# An antibody Fv on the helix-and-strand face of a bacterial endonuclease

The surface covered on this bacterial endonuclease comprised an exposed strand, neighbouring helices and adjoining loops. The starting antibody Fv spanned it with both variable domains. All structures and outcomes described here came from computation, and none was measured in an experiment.

Target sequence: MTGTVYLLHFDQPYRHARHYTGWTTNLGARLNEHATGHGARLLTVITEAGIGWRLARTWPGTRTRERRLKTQGGASRRCPLCGITPRHGVYQ

Starting Fv: VH: EVQLVESGGGLVQPGGSLRLSCAASGFSISRYAVHWVRQAPGKGLEWVGALYGSGTTDYNSNLKSRFTISRDTSKNTVYLQMNSLRAEDTAVYYCARSLHPGGYGPLGYWGQGTLVTVSS VL: DIQMTQSPSSLSASVGDRVTITCRASESVTVVLSWYQQKPGKAPKLLIYNAASLQSGVPSRFSGSGSGTDFTLTISSLQPEDFATYYCKQDLGRTETFGQGTKVEIK

Predicted complex (target, then binder):
């Protein structure tokens, strides 16, 4: 099933995590779940610590693409908000 | 009850400086982001910047060289320091709280605004 | 930065009309877009977030739709209290930006 793979960027690291990668068929609803504490546990934990997050990037794809991106690691290299040098547009 | 109250607006000459305050109650500025938004007379809204609960900041690209957002957590207050003021900085300045804790984006709660006039 | 362009800049409509306001982003903001209402002399009020989520206390005649670059705010049956200026704001990325606003006037 094709949906949206998405990358969230944290405004500061929590332990070793600076990003969250997920998949959804309804991005707006999923972001609300994360924001209200009904989504991923990591996002609840960082929110309780006062760490903000924002949507950094999306890709079309299936859960297979999401799993592959998670397995590869290196989310910072895919994040347009990490190591930023001024560019046209915010996303690749 | 969530409240935000801006203060510190007034008349200032071009090239001057001014610090605005946003006194927050009913929530902790260590949990929610506070944003500054301004509106020139008869004009639209312009995002100025944000201070997140973690203490990090982001700014409107055109203002970041002259404007700084800071806080005093013991007073639950956020500040906007404005330097090298120009006539185009004349506006009502609002502070607003993010809708959700730790989140960016939607601004669910707003203060009444404070007027800054830069006469030249 | 992402530029947000609203259409129209102003409109006049009668009570009971269906009103549609559009917002176009210069690059995709996915669904992270919010809509605000502002009446003269007042602070803005959040209506819609994440493109289509209705804020608590906002009447159901307000709805939002769209994703990517094109977004719409709809008022299904305009009421006298709805004349105001409406703003979209993109909530994506490191900087946030408002549209220029749409003034809705009652005929």
């Amino acid at each position: 099933m094709t949906g949206t793979v998405y990358l969230l960027h944290f405004d500061q690291p929590y332990r070793h995590a600076r990003h969250y990668t997920g998949w959804t068929t309804n991005l707006g609803a999923r972001l609300n779940e994360h924001a209200t504490g009904h989504g991923a546990r990591l996002l609840t934990v960082i929110t309780e610590a006062g760490i903000g997050w924002r949507l950094a990037r999306t890709w079309p794809g299936t859960r297979t693409r999401e799993r592959r991106l998670k397995t590869q690691g290196g989310a910072s290299r895919r994040c347009p908000l990490c190591g930023i040098t001024p560019r046209h547009g915010v996303y690749q | 009850e969530v409240q935000l109250v801006e203060s510190g607006g007034g008349l200032v000459q071009p090239g001057g400086s001014l610090r605005l305050s946003c006194a927050a109650s009913g929530f902790s500025i260590s949990r929610y982001a506070v944003h500054w938004v301004r509106q020139a007379p008869g004009k639209g809204l312009e995002w100025v910047g944000a201070l997140y609960g973690s203490g990090t900041t982001d700014y409107n690209s055109n203002l970041k060289s002259r404007f700084t957002i800071s806080r005093d957590t013991s007073k639950n207050t956020v500040y906007l320091q404005m330097n090298s003021l120009r006539a185009e900085d004349t506006a009502v300045y609002y502070c607003a709280r993010s809708l959700h804790p730790g989140g960016y984006g939607p601004l669910g709660y707003w203060g009444q605004g404070t007027l800054v006039t830069v006469s030249s | 930065d992402i530029q947000m362009t609203q259409s129209p800049s102003s409109l006049s409509a009668s009570v009971g009309d269906r009103v549609t306001i559009t917002c176009r982003a210069s690059e995709s903001v996915t669904v992270v877009l919010s809509w605000y209402q502002q009446k003269p002399g007042k602070a803005p009020k959040l209506l819609i977030y994440n493109a289509a989520s209705l804020q608590s206390g906002v009447p159901s005649r307000f709805s939002g739709s769209g994703s990517g670059t094109d977004f719409t705010l709809t008022i299904s049956s305009l009421q006298p209290e709805d004349f105001a200026t409406y703003y979209c704001k993109q909530d994506l990325g490191r900087t946030e930006t408002f549209g220029q606003g749409t003034k809705v006037e009652i005929k």

Antibody residues carry the prefix H: (heavy chain) or L: (light chain), and target residues carry none. Numbering is sequential along each chain. A script chose the changes and applied each set to the running best, initially the starting Fv.

## CDR-H3 and the neighbouring light-chain contacts

In round 1, under H:His100→Lys + H:Pro101→Ser + L:Arg94→Gln, the predicted interface became much weaker. The two CDR-H3 residues had rested against Ala35 and Thr47, respectively, while L:Arg94 in CDR-L3 had hydrogen-bonded to the Leu81 backbone. The variant had no reliable pose, so its contacts could not be read. Trading two rings for flexible side chains may have loosened CDR-H3.

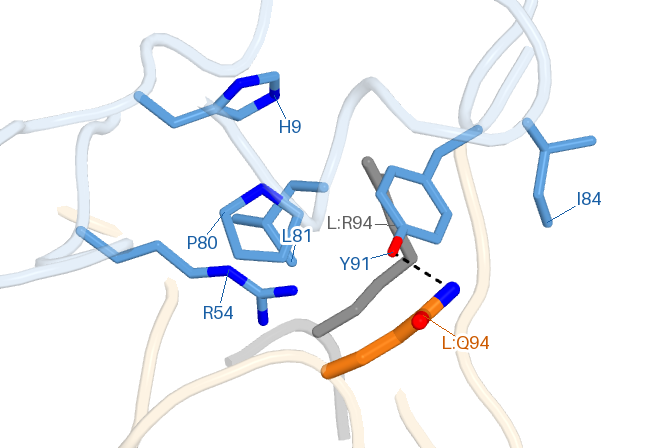
L:Arg94→Gln near Arg54, Leu81 and Ile84, with the old side chain gray, the new one orange and target residues blue. Each close-up shows one of several predicted models, with close polar atoms joined by dashes; only those that persist from model to model count as bonds in the text.

Round 2 introduced H:His100→Asp + H:Gly102→Tyr, and predicted binding went sharply down. H:His100 had covered Ala35, and H:Gly102 had formed a backbone-to-backbone hydrogen bond with Gly52. No dependable pose emerged. A carboxylate is a poor partner for alanine's methyl group, and tyrosine may have crowded the close approach of the backbones.

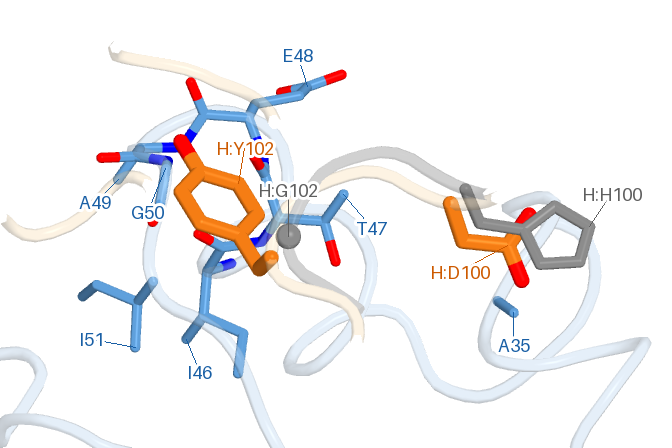
H:Gly102→Tyr and H:His100→Asp, laid onto the earlier pose, near Ala35, Thr47 and Gly50.

In round 3, H:Tyr104→Asn + L:Ser53→Ile improved predicted binding, and the variant became the running best. The CDR-H3 tyrosine had lain against Trp53 and Arg54, whereas the smaller asparagine touched only Arg54. In CDR-L2, isoleucine replaced serine's hydrogen bond to Asn32 with packing. Nearby, L:Tyr49 gained a hydrogen bond to Asn32, and L:Asn50 switched its bond from Asn32 to the Gly28 backbone. The light chain may thus have seated better on the helix, although neither change was tried alone.

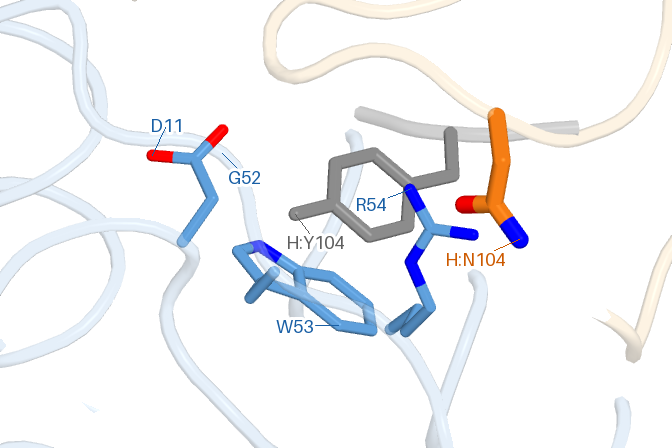
H:Tyr104→Asn beside Trp53 and Arg54.

With H:Asn104→Arg + L:Val32→Pro + L:Tyr49→Ser in place in round 4, the modelled target was engaged far worse than by the running best. The original residues had contacted Arg54, Leu55 and Asn32, respectively, and the variant could not be placed with confidence. Arginine might have repelled Arg54, proline might have distorted CDR-L1, and serine removed a framework ring from the helix.

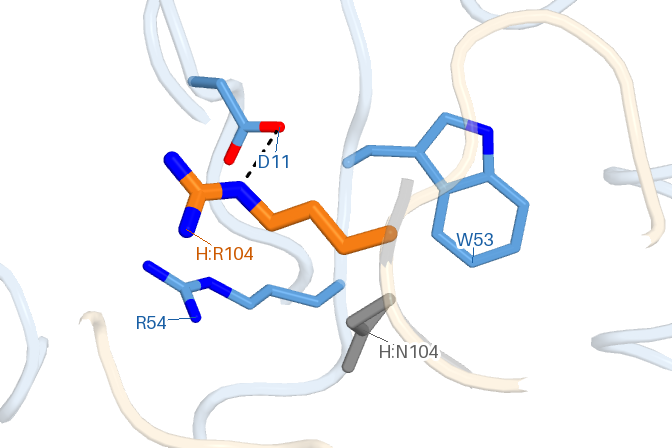
H:Asn104→Arg with Asp11, Trp53 and Arg54.

In round 5, predicted binding after H:Asn104→Asp + L:Asn50→Gly was greatly reduced. Despite its complementary charge, aspartate only grazed Arg54 and Trp53. Glycine gave up both the packing and the hydrogen bond at Gly28. The pose shifted, bringing H:Pro101 onto Ala35 but breaking the H:Tyr52 bond to Arg54 and contacts with Gln12 and Leu27. A nearby opposite charge evidently did not guarantee a salt bridge.

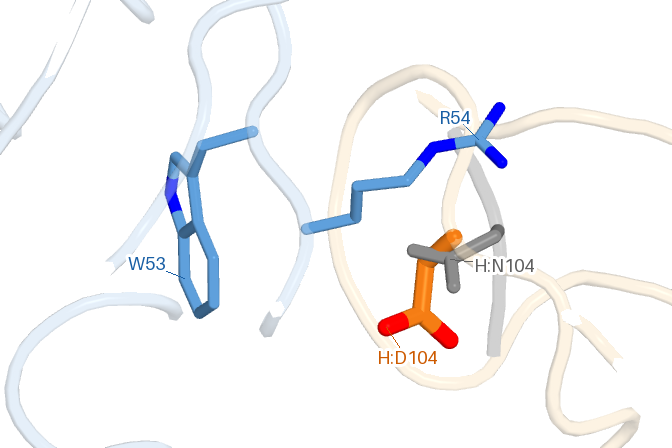
H:Asn104→Asp beside Trp53 and Arg54.

## The central strand and its flanks

For round 6, our calculations indicated that H:Pro101→Leu + H:Gly102→Ser + L:Thr30→Leu strongly disfavored complex formation. Leucine kept proline's contact with Thr47. Serine packed against Trp53 and formed a backbone hydrogen bond with it, where glycine had scarcely reached. In CDR-L1, leucine added Thr58 to the existing Leu55 contact. These gains did not explain the outcome; replacing proline and glycine may have strained CDR-H3.

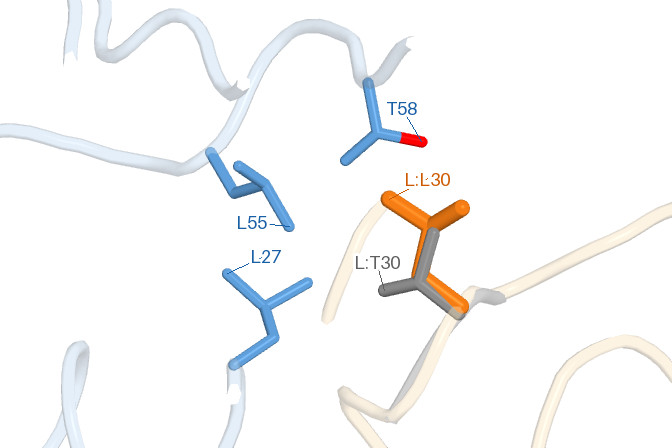
L:Thr30→Leu with Leu27, Leu55 and Thr58.

Under H:Tyr52→Leu + H:Gly102→Ala + L:Gly93→Asp in round 7, the predicted interface became weaker. Leucine, lacking a hydroxyl, lost the CDR-H2 hydrogen bond to Arg54. Alanine packed against Trp53, while the CDR-L3 aspartate merely brushed Leu81, as glycine had brushed Arg54. The pose moved, with H:His100 sliding from Ala35 to Gly28 and Leu31, and H:Pro101 from Thr47 to Ala35. This displacement may have outweighed the added packing.

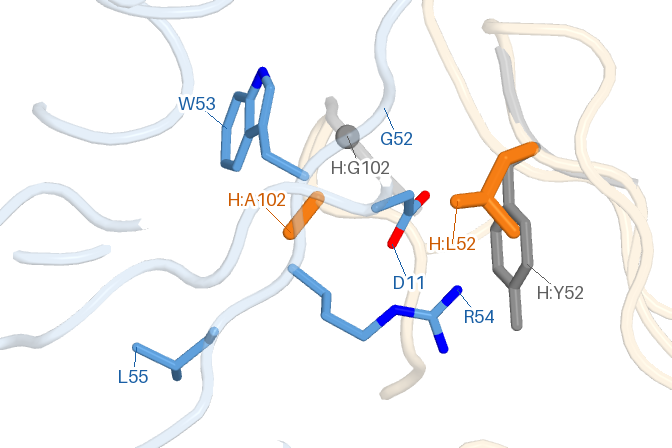
H:Gly102→Ala and H:Tyr52→Leu near Gly52, Trp53 and Arg54, with the old binder laid onto the new pose.

Round 8 brought H:Arg31→Gln + L:Ile53→His + L:Leu92→Glu, and predicted binding dropped steeply. H:Arg31 in CDR-H1 had been in marginal contact with Thr47, L:Ile53 had covered Asn32, and L:Leu92 in CDR-L3 had covered Leu55. The variant's pose was too uncertain to interpret. Putting a charge against hydrophobic Leu55 was one plausible cost.

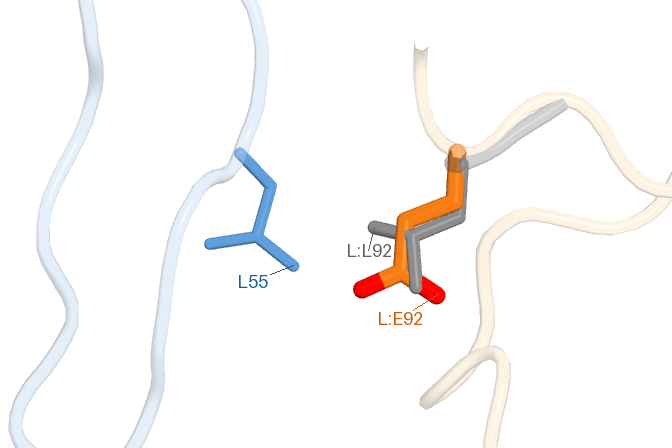
L:Leu92→Glu beside Leu55, with the variant laid onto the earlier pose.

In round 9, H:Gly102→Leu + L:Asn50→Ile + L:Arg94→Lys greatly weakened predicted binding. Leucine packed against Trp53, and L:Leu92 gained Ala56. Isoleucine, however, lost the hydrogen bond to Gly28 and only skimmed Leu31, and lysine failed to keep arginine's bond to Leu81. L:Tyr49 also stopped packing on Asn32. The added nonpolar contact apparently could not make up for these losses.

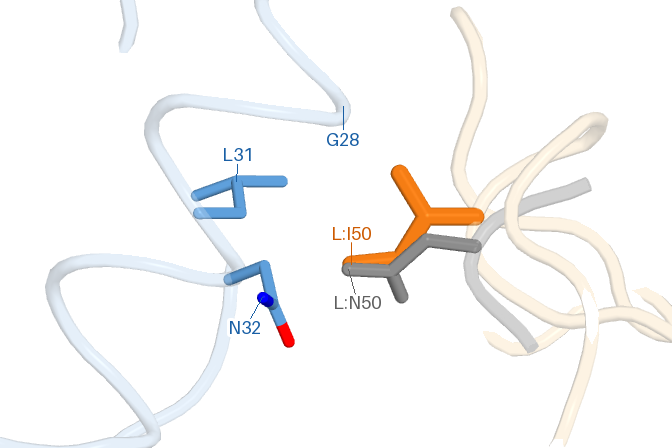
L:Asn50→Ile with Gly28, Leu31 and Asn32.

## The light chain over Leu55 and the helix

With L:Val32→Leu + L:Tyr49→Phe + L:Leu92→Trp in place in round 10, the modelled target was engaged better than by the running best, which this variant replaced. The longer leucine stayed on Leu55, and tryptophan spread across Leu55 and Ala56. Phenylalanine kept the packing on Asn32 without tyrosine's hydrogen bond. Broader hydrophobic coverage of the strand probably helped, offsetting several costs: H:Ser54 left Gln12, and L:Arg94 lost its bond to Leu81 and approached the like-charged Arg54.

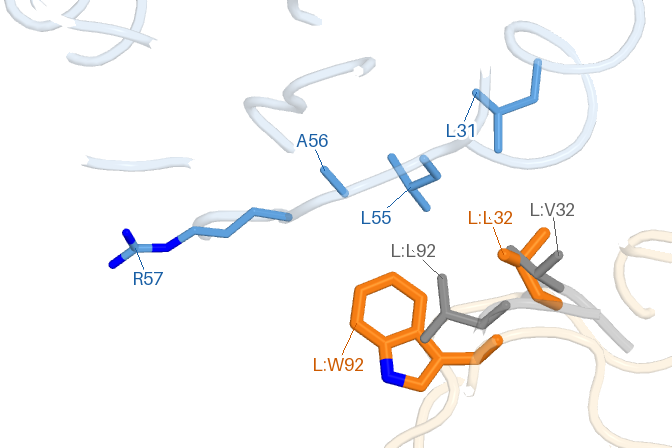
L:Leu92→Trp and L:Val32→Leu with Leu31, Leu55, Ala56 and Arg57.

In round 11, predicted binding after L:Val31→Gly + L:Leu32→Ser + L:Arg94→Ser was much reduced. The two CDR-L1 side chains had covered Leu27 and Leu55, respectively, and no credible pose was found for the variant. Removing the positive charge near Arg54 might have helped, but stripping the nonpolar cover from two target leucines probably cost more.

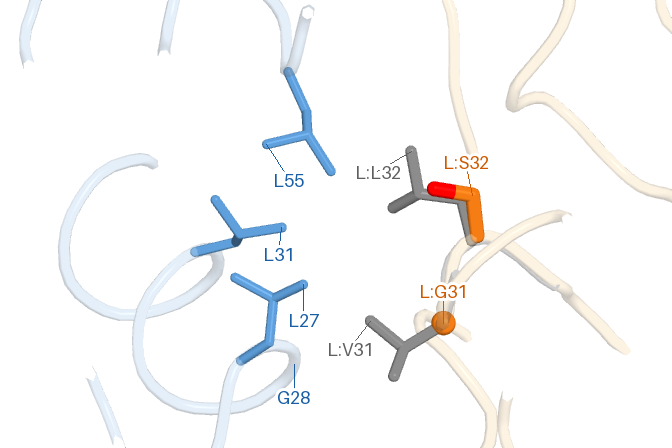
L:Leu32→Ser and L:Val31→Gly, laid onto the earlier pose, near Leu27, Gly28 and Leu55.

For round 12, our calculations indicated that L:Phe49→Leu + L:Asn50→Gln + L:Arg94→Lys markedly disfavored complex formation. Leucine hardly reached Asn32, where the ring had packed. The longer glutamine preserved the hydrogen bond to Gly28 but lost the packing there, and lysine made no lasting target contact. The helix seemed to require a close fit as well as a suitable hydrogen-bond partner.

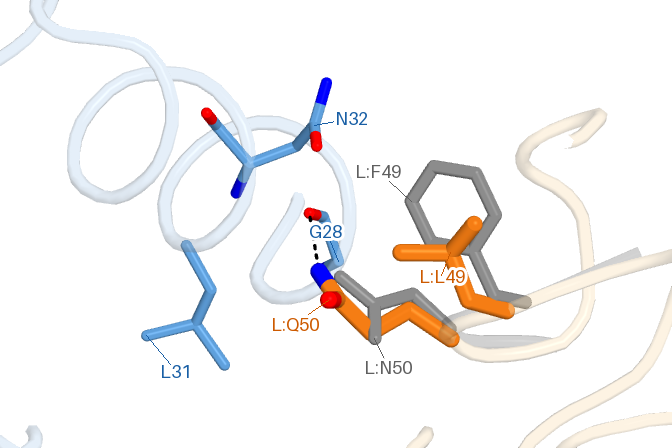
L:Asn50→Gln and L:Phe49→Leu with Gly28, Leu31 and Asn32.

## The rim of the interface and the Arg54–Leu55 segment

Under H:Ser28→Thr + H:Pro106→Ile + L:Asp91→Gly in round 13, the predicted interface became stronger, and the variant was carried forward as the running best. These positions, in CDR-H1, CDR-H3 and CDR-L3, made no steady target contact before or after. The pose nevertheless shifted: H:Arg31 packed against Gly50, H:Tyr52 against Arg54 and H:Thr56 against Ile84, while L:Arg94 no longer crowded Arg54. The effect was presumably indirect, perhaps through altered loop shape, and could not be assigned to one change.

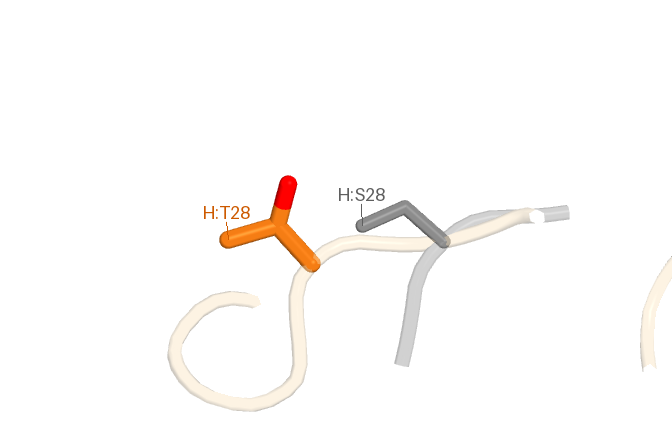
H:Ser28→Thr, with no target residue close enough to be drawn.

Round 14 introduced H:Tyr52→Asn + H:Gly55→Asn + H:Tyr59→Leu, all in CDR-H2, and predicted binding stayed about level, so the running best was retained. H:Asn52 touched Asp11, whereas tyrosine had touched Arg54. H:Asn55 lost glycine's backbone bond to Arg87, and leucine lost a faint contact with that residue. As the pose moved, H:Thr56 left Ile84 and Pro86, and H:Pro101 lost its backbone bond to Trp53. The contacts did not explain why these losses were tolerated.

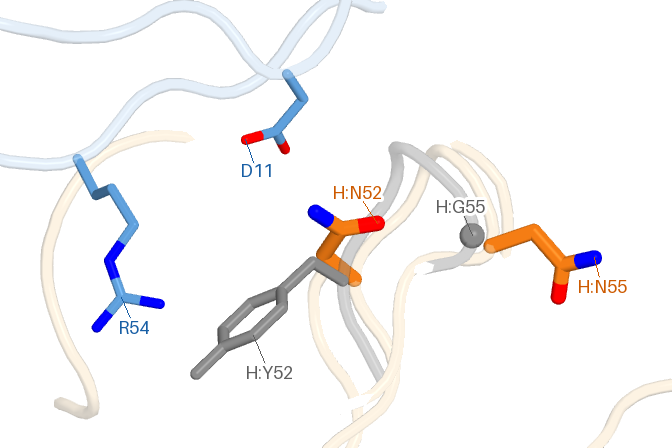
H:Tyr52→Asn and H:Gly55→Asn with Asp11 and Arg54.

In round 15, L:Leu32→Phe + L:Ile53→Met + L:Trp92→Phe substantially weakened predicted binding. L:Phe32 added Leu31 to its Leu55 contact, and methionine stayed against Asn32. L:Phe92, however, reached only Leu55, where tryptophan had by then spanned Leu55, Ala56 and Arg57. L:Val31 lost Gly28, and H:Thr56 lost Ile84 and Pro86. All three replacements were hydrophobic, which suggested that size and shape mattered too.

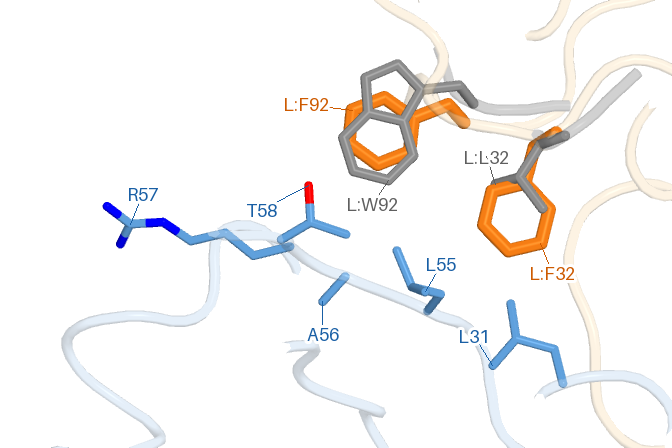
L:Trp92→Phe and L:Leu32→Phe with Leu31, Leu55, Ala56 and Arg57.

With H:Ser30→Gln + H:Ser54→Tyr in place in round 16, the modelled target was engaged about as well as by the running best, which was kept. In CDR-H1, glutamine grazed Gly50 just as serine had. In CDR-H2, tyrosine exchanged serine's Asp11 contact for packing on Gln12 and Ile51, while H:Thr56 left Ile84 and Pro86. Gains and losses at this edge may have cancelled.

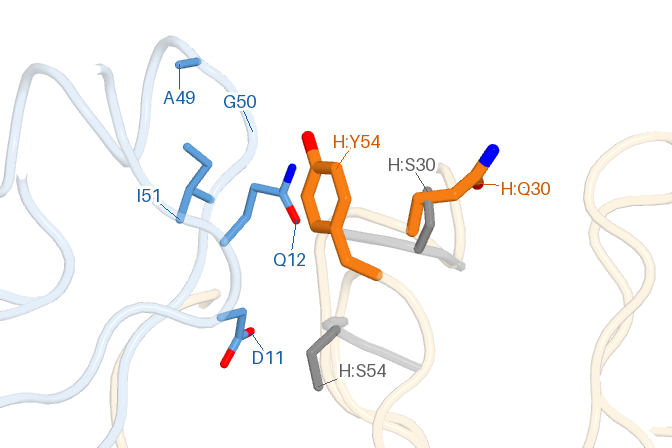
H:Ser54→Tyr and H:Ser30→Gln near Asp11, Gln12, Gly50 and Ile51.

In round 17, predicted binding after H:Asp58→Arg + H:Pro101→Asp + L:Trp92→Tyr was severely reduced. H:Asp58 in CDR-H2 had formed a salt bridge with Arg54, H:Pro101 had bonded to the Trp53 backbone, and L:Trp92 had covered Leu55 through Arg57. No trustworthy pose remained. Reversing the charge opposite Arg54 was a likely cause, although the loss of proline and the smaller ring could also have contributed.

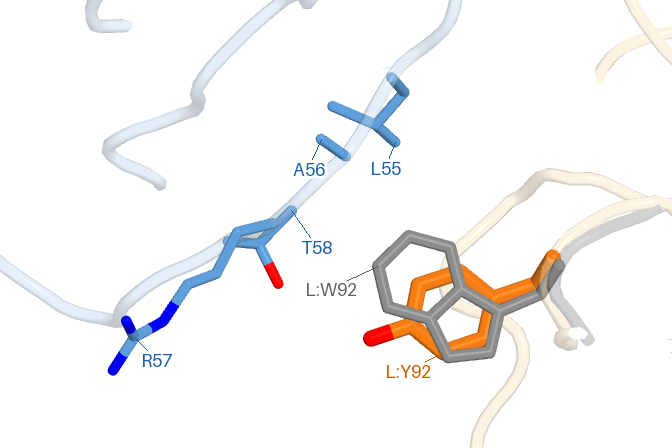
L:Trp92→Tyr, laid onto the earlier pose, with Leu55, Ala56, Arg57 and Thr58.

## The complete interface

The best design overall was that of round 13, which also carried the changes from rounds 3 and 10. Its interface was modelled with confidence, and it was predicted to bind far better than the starting Fv.

Final Fv: VH: EVQLVESGGGLVQPGGSLRLSCAASGFTISRYAVHWVRQAPGKGLEWVGALYGSGTTDYNSNLKSRFTISRDTSKNTVYLQMNSLRAEDTAVYYCARSLHPGGNGILGYWGQGTLVTVSS VL: DIQMTQSPSSLSASVGDRVTITCRASESVTVLLSWYQQKPGKAPKLLIFNAAILQSGVPSRFSGSGSGTDFTLTISSLQPEDFATYYCKQGWGRTETFGQGTKVEIK

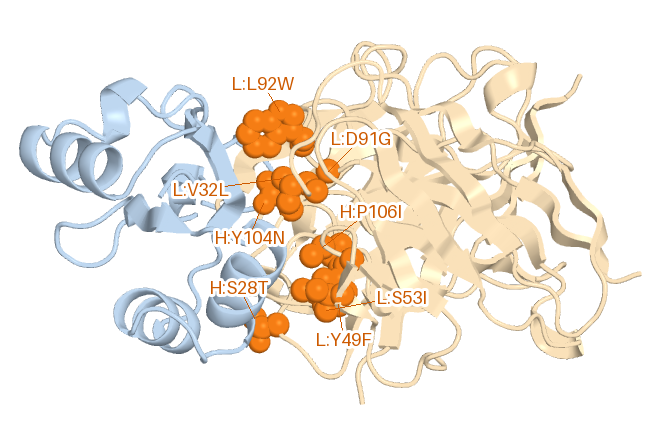
The whole final complex, with the target pale blue, the binder pale orange and side chains that differ from the start shown as orange spheres.

## What this surface asks of a binder

Because changes always came in groups, preferences at single positions remained inferences. The predictions favored an interface centred on the strand from Trp53 to Arg57. Arg54 was paired with the carboxylate of H:Asp58. H:Pro101 and H:Gly103 bonded to the Trp53 backbone, and the small, neutral H:Asn104 bonded to the Leu55 backbone. Leu55 was covered by the aliphatic L:Leu32 and the broad ring of L:Trp92, which extended over Ala56 and Arg57.

On the helix, the models favored L:Val31 against Leu27, the short amide of L:Asn50 at Gly28, an aromatic L:49 and an aliphatic L:Ile53 around Asn32, and H:His100 against Ala35 and Thr36. The CDR-H2 edge was more permissive, and positions making no direct contact were also worth varying.

The predictions argued against new positive charge facing Arg54, polar or shortened side chains over Leu27 and Leu55, and smaller rings at L:92. Every variant replacing H:His100, H:Pro101, H:Gly102, L:Asn50 or L:Arg94 also fared worse in the models, sometimes despite gaining contacts, so the predictions favored leaving those residues in place.